# Mutating a minibinder against ribosomal protein eS6

The target is protein eS6 of the small ribosomal subunit, or possibly one domain of it, from a Candidatus Bathyarchaeota archaeon. Its binding site combines an exposed strand with neighbouring loops and helical turns.

Target sequence: MPPRLKLNITDSKNRKSEPLLLDGSQAAPFIGLKIGDIVDGSLIGRPGERFKITGGADISGFPMIQGLRGSVKKYMLLDHGKGQKKYPKGYRVKKMVRGEMISEDTAQVNLIKVD

Starting binder, 94 residues: ERELFRGVRGISPGDTLAEIRRRNELFREGSIVAAPASEDSLRSIGLSESRARRFVSRFGPSAVVVKAELPDRDRFAVLVFRDGRLIAAEILSN

Modelled complex:
Amino acid sequence: MPPRLKLNITDSKNRKSEPLLLDGSQAAPFIGLKIGDIVDGSLIGRPGERFKITGGADISGFPMIQGLRGSVKKYMLLDHGKGQKKYPKGYRVKKMVRGEMISEDTAQVNLIKVD
Amino acid sequence: ERELFRGVRGISPGDTLAEIRRRNELFREGSIVAAPASEDSLRSIGLSESRARRFVSRFGPSAVVVKAELPDRDRFAVLVFRDGRLIAAEILSN
Repeated sequence: MPPRLKLNITDSKNRKSEPLLLDGSQAAPFIGLKIGDIVDGSLIGRPGERFKITGGADISGFPMIQGLRGSVKKYMLLDHGKGQKKYPKGYRVKKMVRGEMISEDTAQVNLIKVD
Repeated sequence: ERELFRGVRGISPGDTLAEIRRRNELFREGSIVAAPASEDSLRSIGLSESRARRFVSRFGPSAVVVKAELPDRDRFAVLVFRDGRLIAAEILSN
């Protein structure tokens, strides 16, 4: 049985974000989807709407990275953000991340409403 | 067996979507659309009214349908899952 999955649903046009908690049976259709996929809103009780998967995080809080195939857990060298002045430009930080595909280890999925 | 999965290679009854994406280039590389097997939802993802009706009649409303465009963009693949396991696959023309 898939674990519960927390959705963070953003509607940029109306400048709203809201959480939605799916139980295991509601979360099952998300397993195997990845960042970039489209979900018909009827799957989450919002008929007539469509949503794009934009990101998420696993049960340990590690962010999902588009382009990292599968649901693997991996250390990656990532650019340090511009707002962090402690490091020179181009400096990279090793961070644990998660692959782009939703799995049973996924805890949160970010959706954006599309037309 | 092979006719139920017309033209979609490297998949078998009982496969999960995750397994299919690991093995099949079409589904690994491209984005897909997932929808429940209802007439309205299937029409919204591009199935004709008659195709949508047929899918609902054959597989029931608890099935989940995944659609992927083929590279030629004249056709698309449809996978049908029940309880997360593949029960049918077709290649259809737009």

The binder's first strand pairs with the target backbone at Ile38 and Asp40, beside a nonpolar patch formed by target Pro29, Leu33, Val39 and Leu43. Its first helix faces target Gly32, Lys34, Asp37 and Met101.

Every structure and outcome here comes from computed models of the complex, with nothing measured. Each round mutates the incumbent, the best binder so far, and is compared with it.

## Round 1: arginine 21 to phenylalanine

Binder Arg21 hydrogen-bonds to the backbone of target Gly32, forms a salt bridge with Asp37, and rests against Met101 and the like-charged Lys34. The mutation is predicted to be very harmful. Phenylalanine still touches Lys34 and Met101 but makes neither polar interaction, which probably explains the cost. Binder Glu29 also loses its salt bridge to target Arg69.

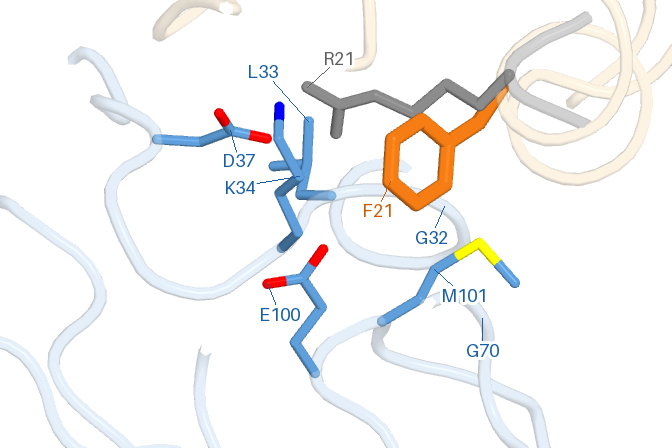
Arginine 21 to phenylalanine near target Gly32, Lys34, Asp37 and Met101, with the old side chain gray, the new one orange and target residues blue. Here and below, any dashes link polar atoms that lie close in one sampled model; the description keeps to bonds found in a majority of the models.

## Round 2: leucine 17 to asparagine, alanine 34 to isoleucine, proline 36 to tryptophan

Binder Leu17 touches target Gly32. On the strand, Ala34 meets target Leu33 and pairs with the backbone of Ile38 and Asp40, while Pro36 lies against Asp40, Ser42 and Leu43.

The combination ranks worse. Ile34 reaches the whole nonpolar patch, and Trp36 contacts target Pro29, Ser42 and Leu43, but Asn17 only grazes the target. Weaker helix packing or the bulk of tryptophan may outweigh the added contacts.

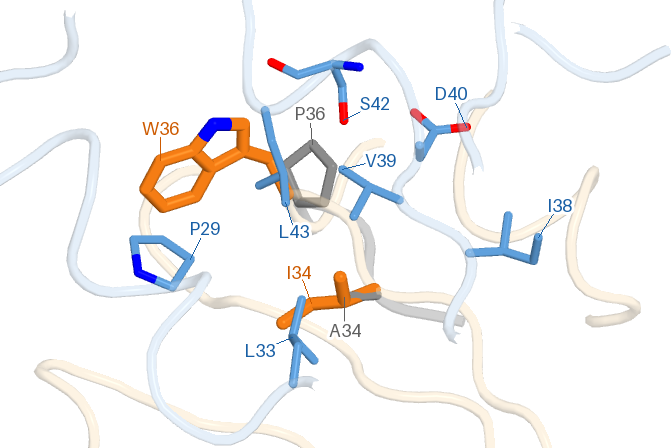
Alanine 34 to isoleucine and proline 36 to tryptophan, with target Pro29, Leu33, Ser42 and Leu43.

## Round 3: arginine 21 to tyrosine

Binder Arg21, with its bonds to target Gly32 and Asp37, gives way to a ring bearing a hydroxyl. This variant ranks far worse. Tyr21 packs against target Lys34 and Met101 and hydrogen-bonds to Glu100, apparently a poor substitute for the two bonds it loses.

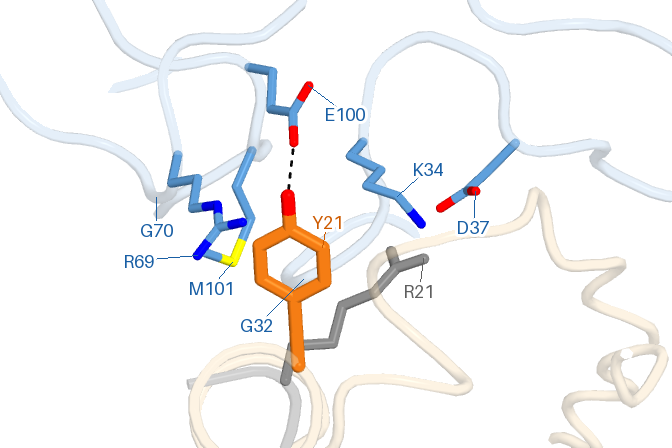
Arginine 21 to tyrosine, with target Gly32, Asp37, Glu100 and Met101.

## Round 4: leucine 17 to methionine, alanine 34 to asparagine, valine 64 to alanine

Binder Leu17, Ala34 and Val64 touch target Gly32, Leu33 and Pro29, respectively. Together the mutations are predicted to be very harmful, and the binder finds no reliable placement. A polar amide and a shortened side chain beside the nonpolar patch are plausible causes.

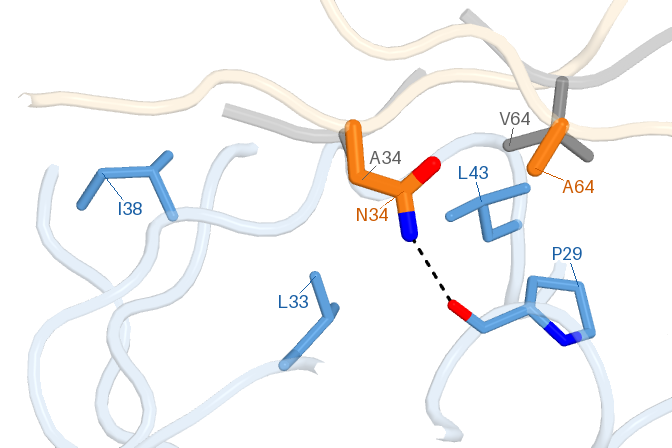
Alanine 34 to asparagine and valine 64 to alanine, with target Pro29, Leu33 and Leu43.

## Round 5: leucine 17 to glycine, arginine 21 to phenylalanine, arginine 28 to lysine

Binder Leu17 and Arg21 both meet target Gly32, and Arg28 lies against the like-charged target Arg69. The result ranks far worse, with no dependable model of the complex. Phe21 is already costly alone, and glycine may also loosen the helix.

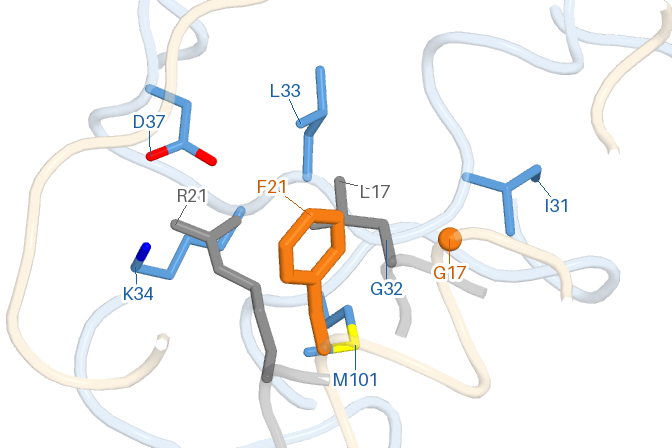
Leucine 17 to glycine and arginine 21 to phenylalanine, with target Gly32, Lys34 and Asp37.

## Round 6: leucine 17 to threonine, alanine 18 to tryptophan, valine 33 to isoleucine

Binder Leu17 contacts target Gly32, Ala18 contacts Met101, and Val33 contacts Ile38. The set is predicted to do considerable harm. Thr17 and Ile33 keep those partners, Ile33 adds target Arg50, and Trp18 spreads over Arg69, Gly70 and Met101. Binder Glu29 loses its salt bridge to Arg69, so the large ring may be disturbing that corner.

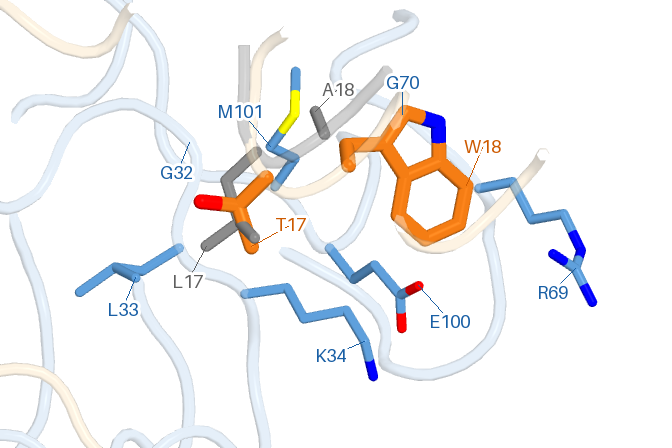
Alanine 18 to tryptophan and leucine 17 to threonine near target Gly32, Arg69 and Met101, with the old binder laid onto the new pose.

## Round 7: alanine 34 to glycine

The methyl group of binder Ala34 touches target Leu33. Removing it ranks worse. Backbone pairing with target Ile38 and Asp40 survives, but the Leu33 contact disappears, as does a hydrogen bond from binder Ile32 to target Asp37. Lost packing and a more flexible strand could both contribute.

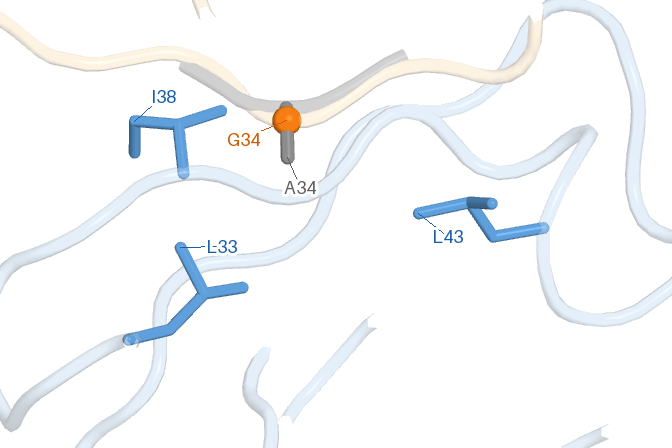
Alanine 34 to glycine, with target Leu33, Ile38 and Leu43.

## Round 8: leucine 17 to arginine, alanine 34 to glycine, serine 44 to aspartate

Binder Leu17 and Ala34 rest on target Gly32 and Leu33, while Ser44 hydrogen-bonds to target Asp40. These mutations rank far worse and leave the binding mode uncertain. Beyond the cost of Gly34, Asp44 might repel Asp40, and Arg17 would add charge near target Lys34.

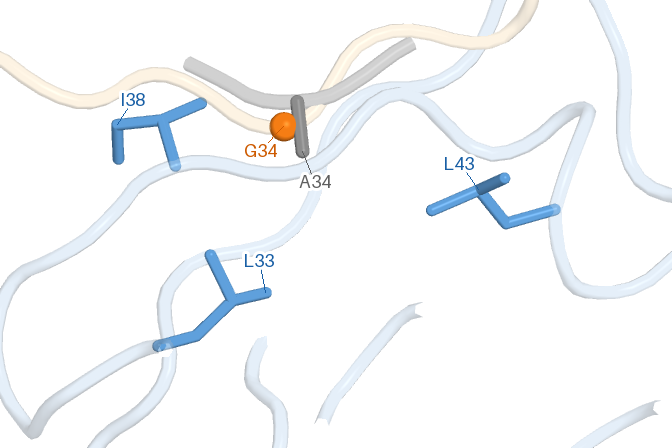
Alanine 34 to glycine, shown beside target Leu33, Ile38 and Leu43.

## Round 9: arginine 21 to histidine, arginine 28 to methionine, alanine 35 to valine

Binder Arg21 bonds to target Gly32 and Asp37, Arg28 adjoins Arg69, and Ala35 touches Asp40. The trio is predicted to be harmless, ranking about level, and the incumbent stays.

His21 gives up the salt bridge but keeps the hydrogen bond to Gly32, which phenylalanine and tyrosine both lose. That bond may therefore matter more than the charge. The other mutations could also compensate: Met28 leaves target Arg69 and bonds through its backbone to Lys34, while Val35 stays against Asp40.

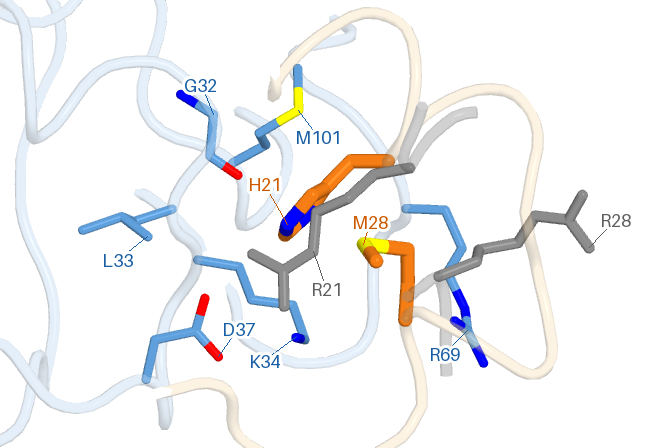
Arginine 21 to histidine and arginine 28 to methionine, with target Gly32, Lys34, Asp37 and Arg69.

## Round 10: alanine 18 to aspartate, alanine 34 to proline, serine 44 to asparagine

Binder Ala18 touches target Met101, Ala34 pairs with the target strand, and Ser44 bonds to Asp40. The prediction is very harmful, without a trustworthy docked position. Proline is a likely contributor because it lacks the backbone NH needed for full strand pairing.

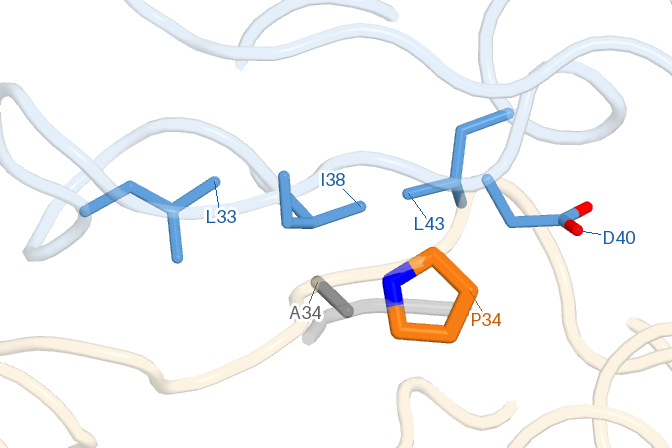
Alanine 34 to proline near target Leu33, Ile38 and Asp40, with the variant laid onto the earlier pose.

## Round 11: arginine 22 to lysine, isoleucine 32 to lysine, alanine 34 to arginine

Binder Arg22 has no consistent target partner. Ile32 lies against target Leu33 and Asp37 and bonds through its backbone to Asp37 and Ile38, and Ala34 also touches Leu33. The variant ranks far worse and has no well-defined placement. Two long, charged side chains probably suit the surface around Leu33 poorly.

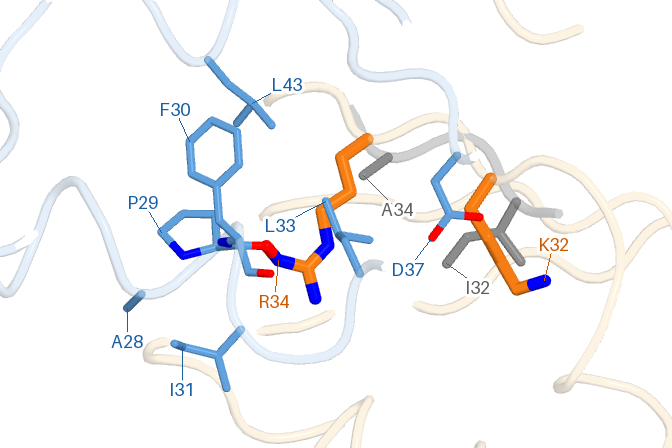
Alanine 34 to arginine and isoleucine 32 to lysine, with target Pro29, Leu33, Asp37 and Leu43.

## Round 12: isoleucine 32 to valine, alanine 34 to aspartate, proline 36 to threonine

Binder Ile32, Ala34 and Pro36 track the target from Asp37 to Leu43. Replacing all three is predicted to be very harmful, and no convincing complex emerges. Asp34 is the natural suspect, since it would press a charge against the nonpolar patch, but this round does not isolate it.

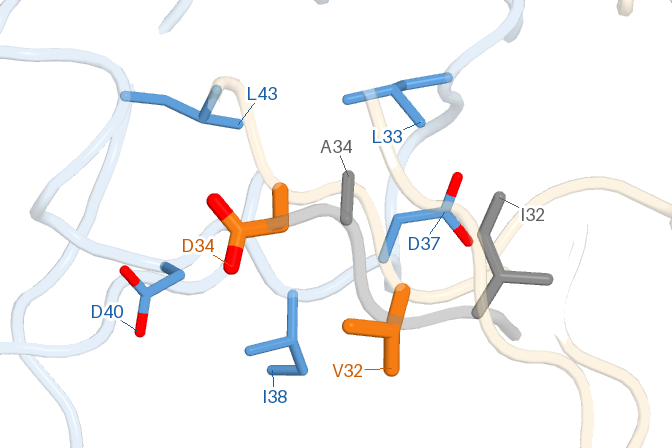
Isoleucine 32 to valine and alanine 34 to aspartate near target Leu33, Asp37 and Leu43, with the variant laid onto the earlier pose.

## Round 13: alanine 35 to glutamate

Binder Ala35 sits against target Asp40. This single mutation ranks far worse, leaving the binder's position unresolved. Neutral valine is tolerated here in round 9, so repulsion between two carboxylates is a reasonable explanation.

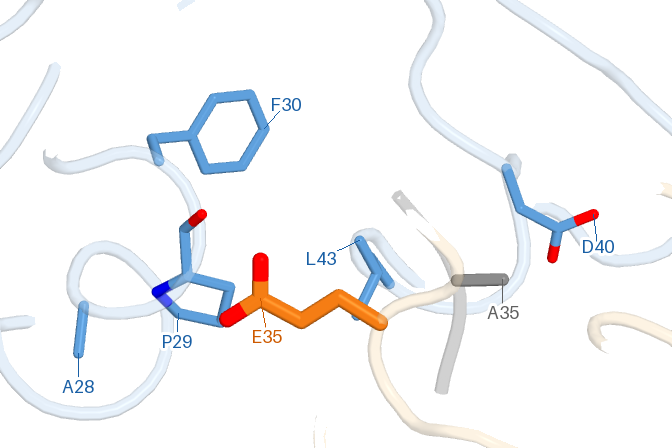
Alanine 35 to glutamate near target Asp40 and Leu43, with the variant laid onto the earlier pose.

## Round 14: isoleucine 32 to valine

Binder Ile32 contacts target Leu33 and Asp37 just ahead of the paired strand. Shortening it is predicted to be helpful, and this variant becomes the incumbent. Val32 keeps the backbone bonds to target Asp37 and Ile38 but lets go of Leu33, while binder Ser31 gains a hydrogen bond to the backbone of target Gly36. The smaller side chain may let the loop settle closer. Evidently valine alone does not explain round 12.

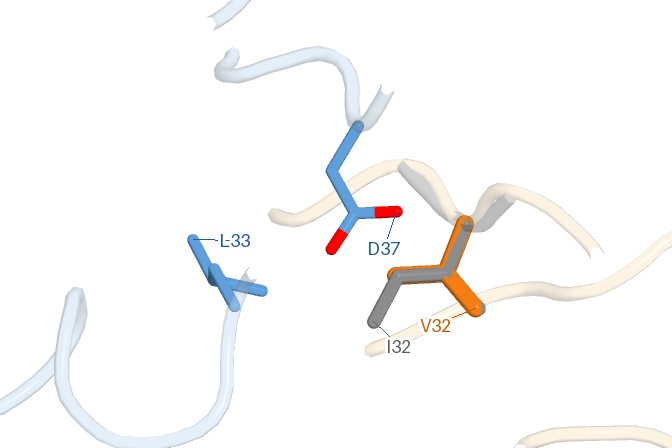
Isoleucine 32 to valine, with target Leu33 and Asp37.

## Round 15: valine 33 to serine, alanine 34 to isoleucine, proline 36 to leucine

Binder Val33 touches target Ile38, Ala34 touches Leu33, and Pro36 touches Asp40, Ser42 and Leu43. The combination ranks better, and all three mutations join Val32 in the incumbent.

Ser33 only brushes Ile38. Ile34 preserves the strand pairing and reaches target Pro29, Leu33, Val39 and Leu43. Leu36 packs against Ser42 and Leu43 and forms a backbone hydrogen bond to Ser42. Fuller coverage of the nonpolar patch probably helps, but the credit is shared: Ile34 makes the same contacts in round 2, where different companions give a worse rank.

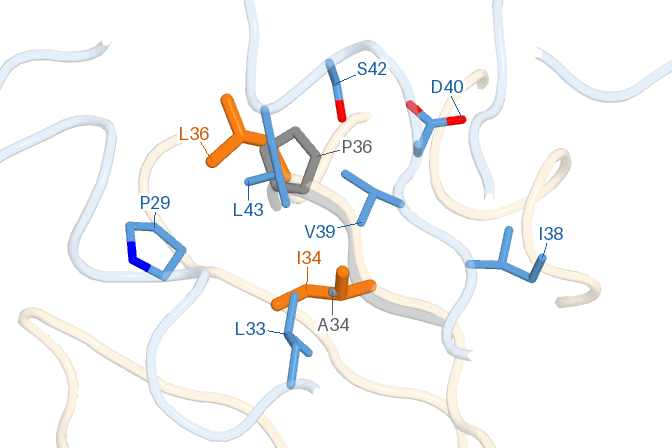
Alanine 34 to isoleucine and proline 36 to leucine, with target Pro29, Leu33, Val39, Ser42 and Leu43.

## Round 16: leucine 17 to aspartate, valine 32 to arginine, isoleucine 34 to asparagine

Binder Leu17 now touches target Gly32 and Leu33, Val32 meets Asp37, and Ile34 covers the patch. The mutations are predicted to be very harmful. Asp17 hardly reaches the target, and Arg32 lies along Leu33 and Asp37 without a salt bridge. Asn34 hydrogen-bonds to the backbone of target Pro29 but packs only against Leu43. Lost nonpolar contact is the likely cost.

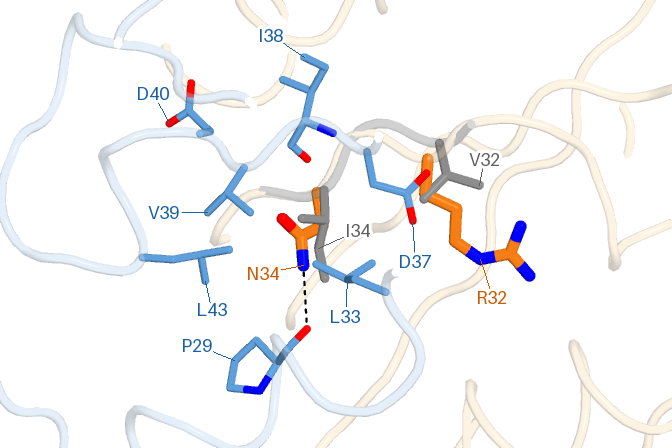
Isoleucine 34 to asparagine and valine 32 to arginine, with target Pro29, Leu33, Asp37 and Leu43.

## Round 17: arginine 21 to alanine, isoleucine 34 to leucine, leucine 36 to glutamate

Binder Arg21 bonds to target Gly32 and Asp37, Ile34 occupies the patch, and Leu36 meets Ser42 and Leu43. This set ranks far worse. Leu34 retains all of isoleucine's partners, so suspicion falls on the others. Ala21 loses both polar bonds, and Glu36 loses the bond to Ser42 while placing a charge beside Leu43.

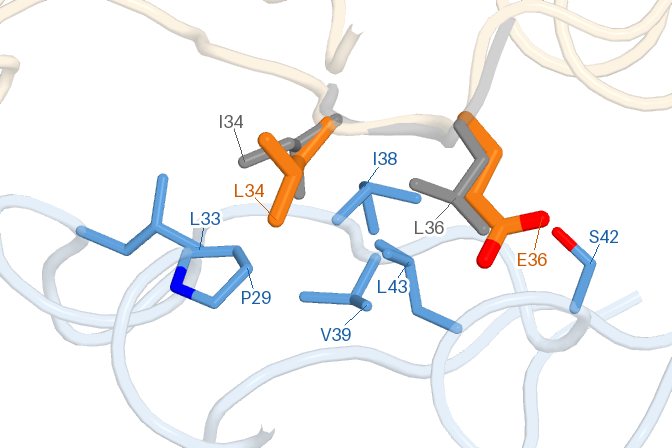
Isoleucine 34 to leucine and leucine 36 to glutamate, with target Pro29, Leu33, Ser42 and Leu43.

## Round 18: isoleucine 34 to arginine

Binder Ile34 packs among target Pro29, Leu33, Val39 and Leu43. Arginine here is predicted to be very harmful. It keeps the strand pairing and three of those partners, and even hydrogen-bonds to the Pro29 backbone, but it loses Val39. The bond probably cannot repay the cost of holding a charge in nonpolar surroundings.

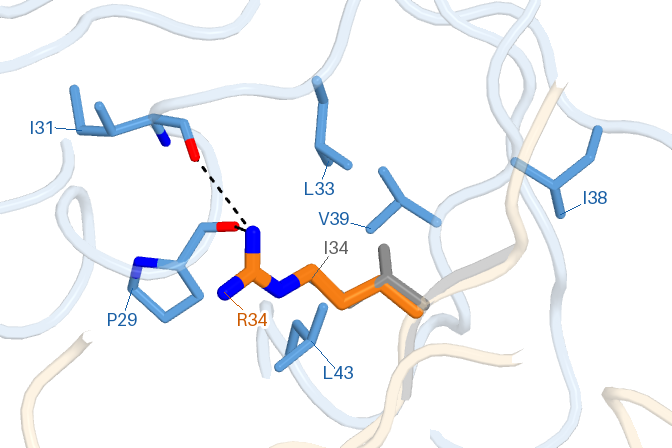
Isoleucine 34 to arginine, with target Pro29, Leu33, Val39 and Leu43.

## Round 19: serine 31 to isoleucine, alanine 35 to tyrosine, serine 44 to glutamine

Binder Ser31 lightly touches target Gly36 and Asp37, Ala35 lies against Asp40, and Ser44 hydrogen-bonds to Asp40. The variant ranks worse. Ile31 packs against Gly36 and Tyr35 against Asp40, but Gln44 has no steady partner, and binder Leu36 leaves target Leu43. The larger side chains may fit poorly around Asp40.

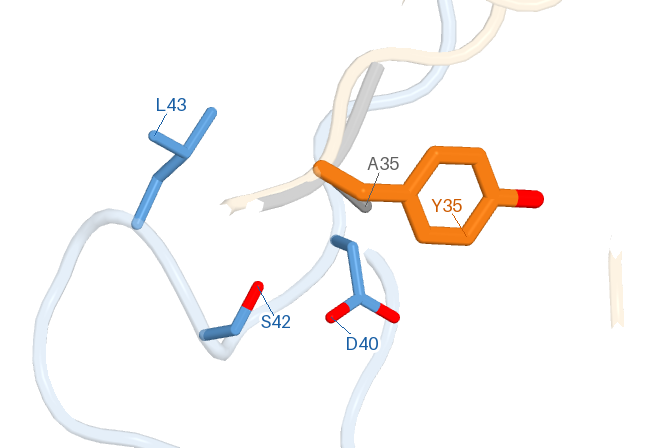
Alanine 35 to tyrosine, with target Asp40, Ser42 and Leu43.

## The final design

The best design is the incumbent from round 15, carrying Val32, Ser33, Ile34 and Leu36. It ranks far better than the starting binder, and its interface is predicted with confidence.

Final sequence: ERELFRGVRGISPGDTLAEIRRRNELFREGSVSIALASEDSLRSIGLSESRARRFVSRFGPSAVVVKAELPDRDRFAVLVFRDGRLIAAEILSN

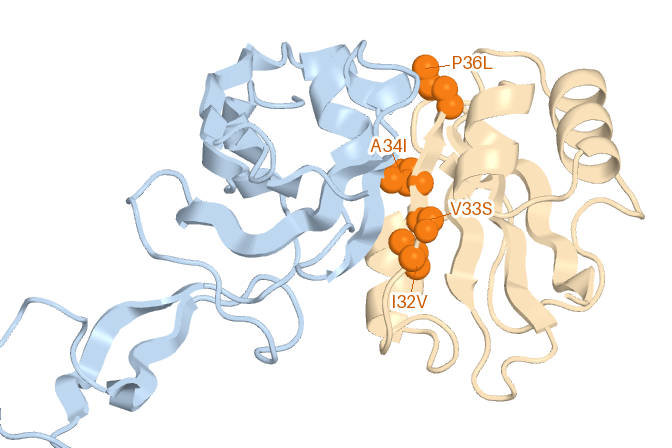
The final complex, with the target pale blue, the binder pale orange and side chains that differ from the start as orange spheres.

## What this target wants

The predictions favor a binder whose backbone pairs with target Ile38 and Asp40 through positions 32 and 34. Valine is preferred to isoleucine at 32. Position 34 suits a branched nonpolar side chain covering target Pro29, Leu33, Val39 and Leu43, with isoleucine favored in the company of Ser33 and Leu36. Glycine and arginine are each predicted to be harmful at 34, and every variant with asparagine, aspartate or proline there ranks far worse.

On the helix, the models favor a side chain at 21 that donates a hydrogen bond to the target Gly32 backbone. Arginine does so and adds a salt bridge to Asp37, whereas phenylalanine and tyrosine do neither. Binder Leu17 and the salt bridge from binder Glu29 to target Arg69 appear worth keeping, though neither is tested alone. Near target Asp40, the predictions favor small, neutral residues such as Ala35 and Ser44, and argue against added negative charge.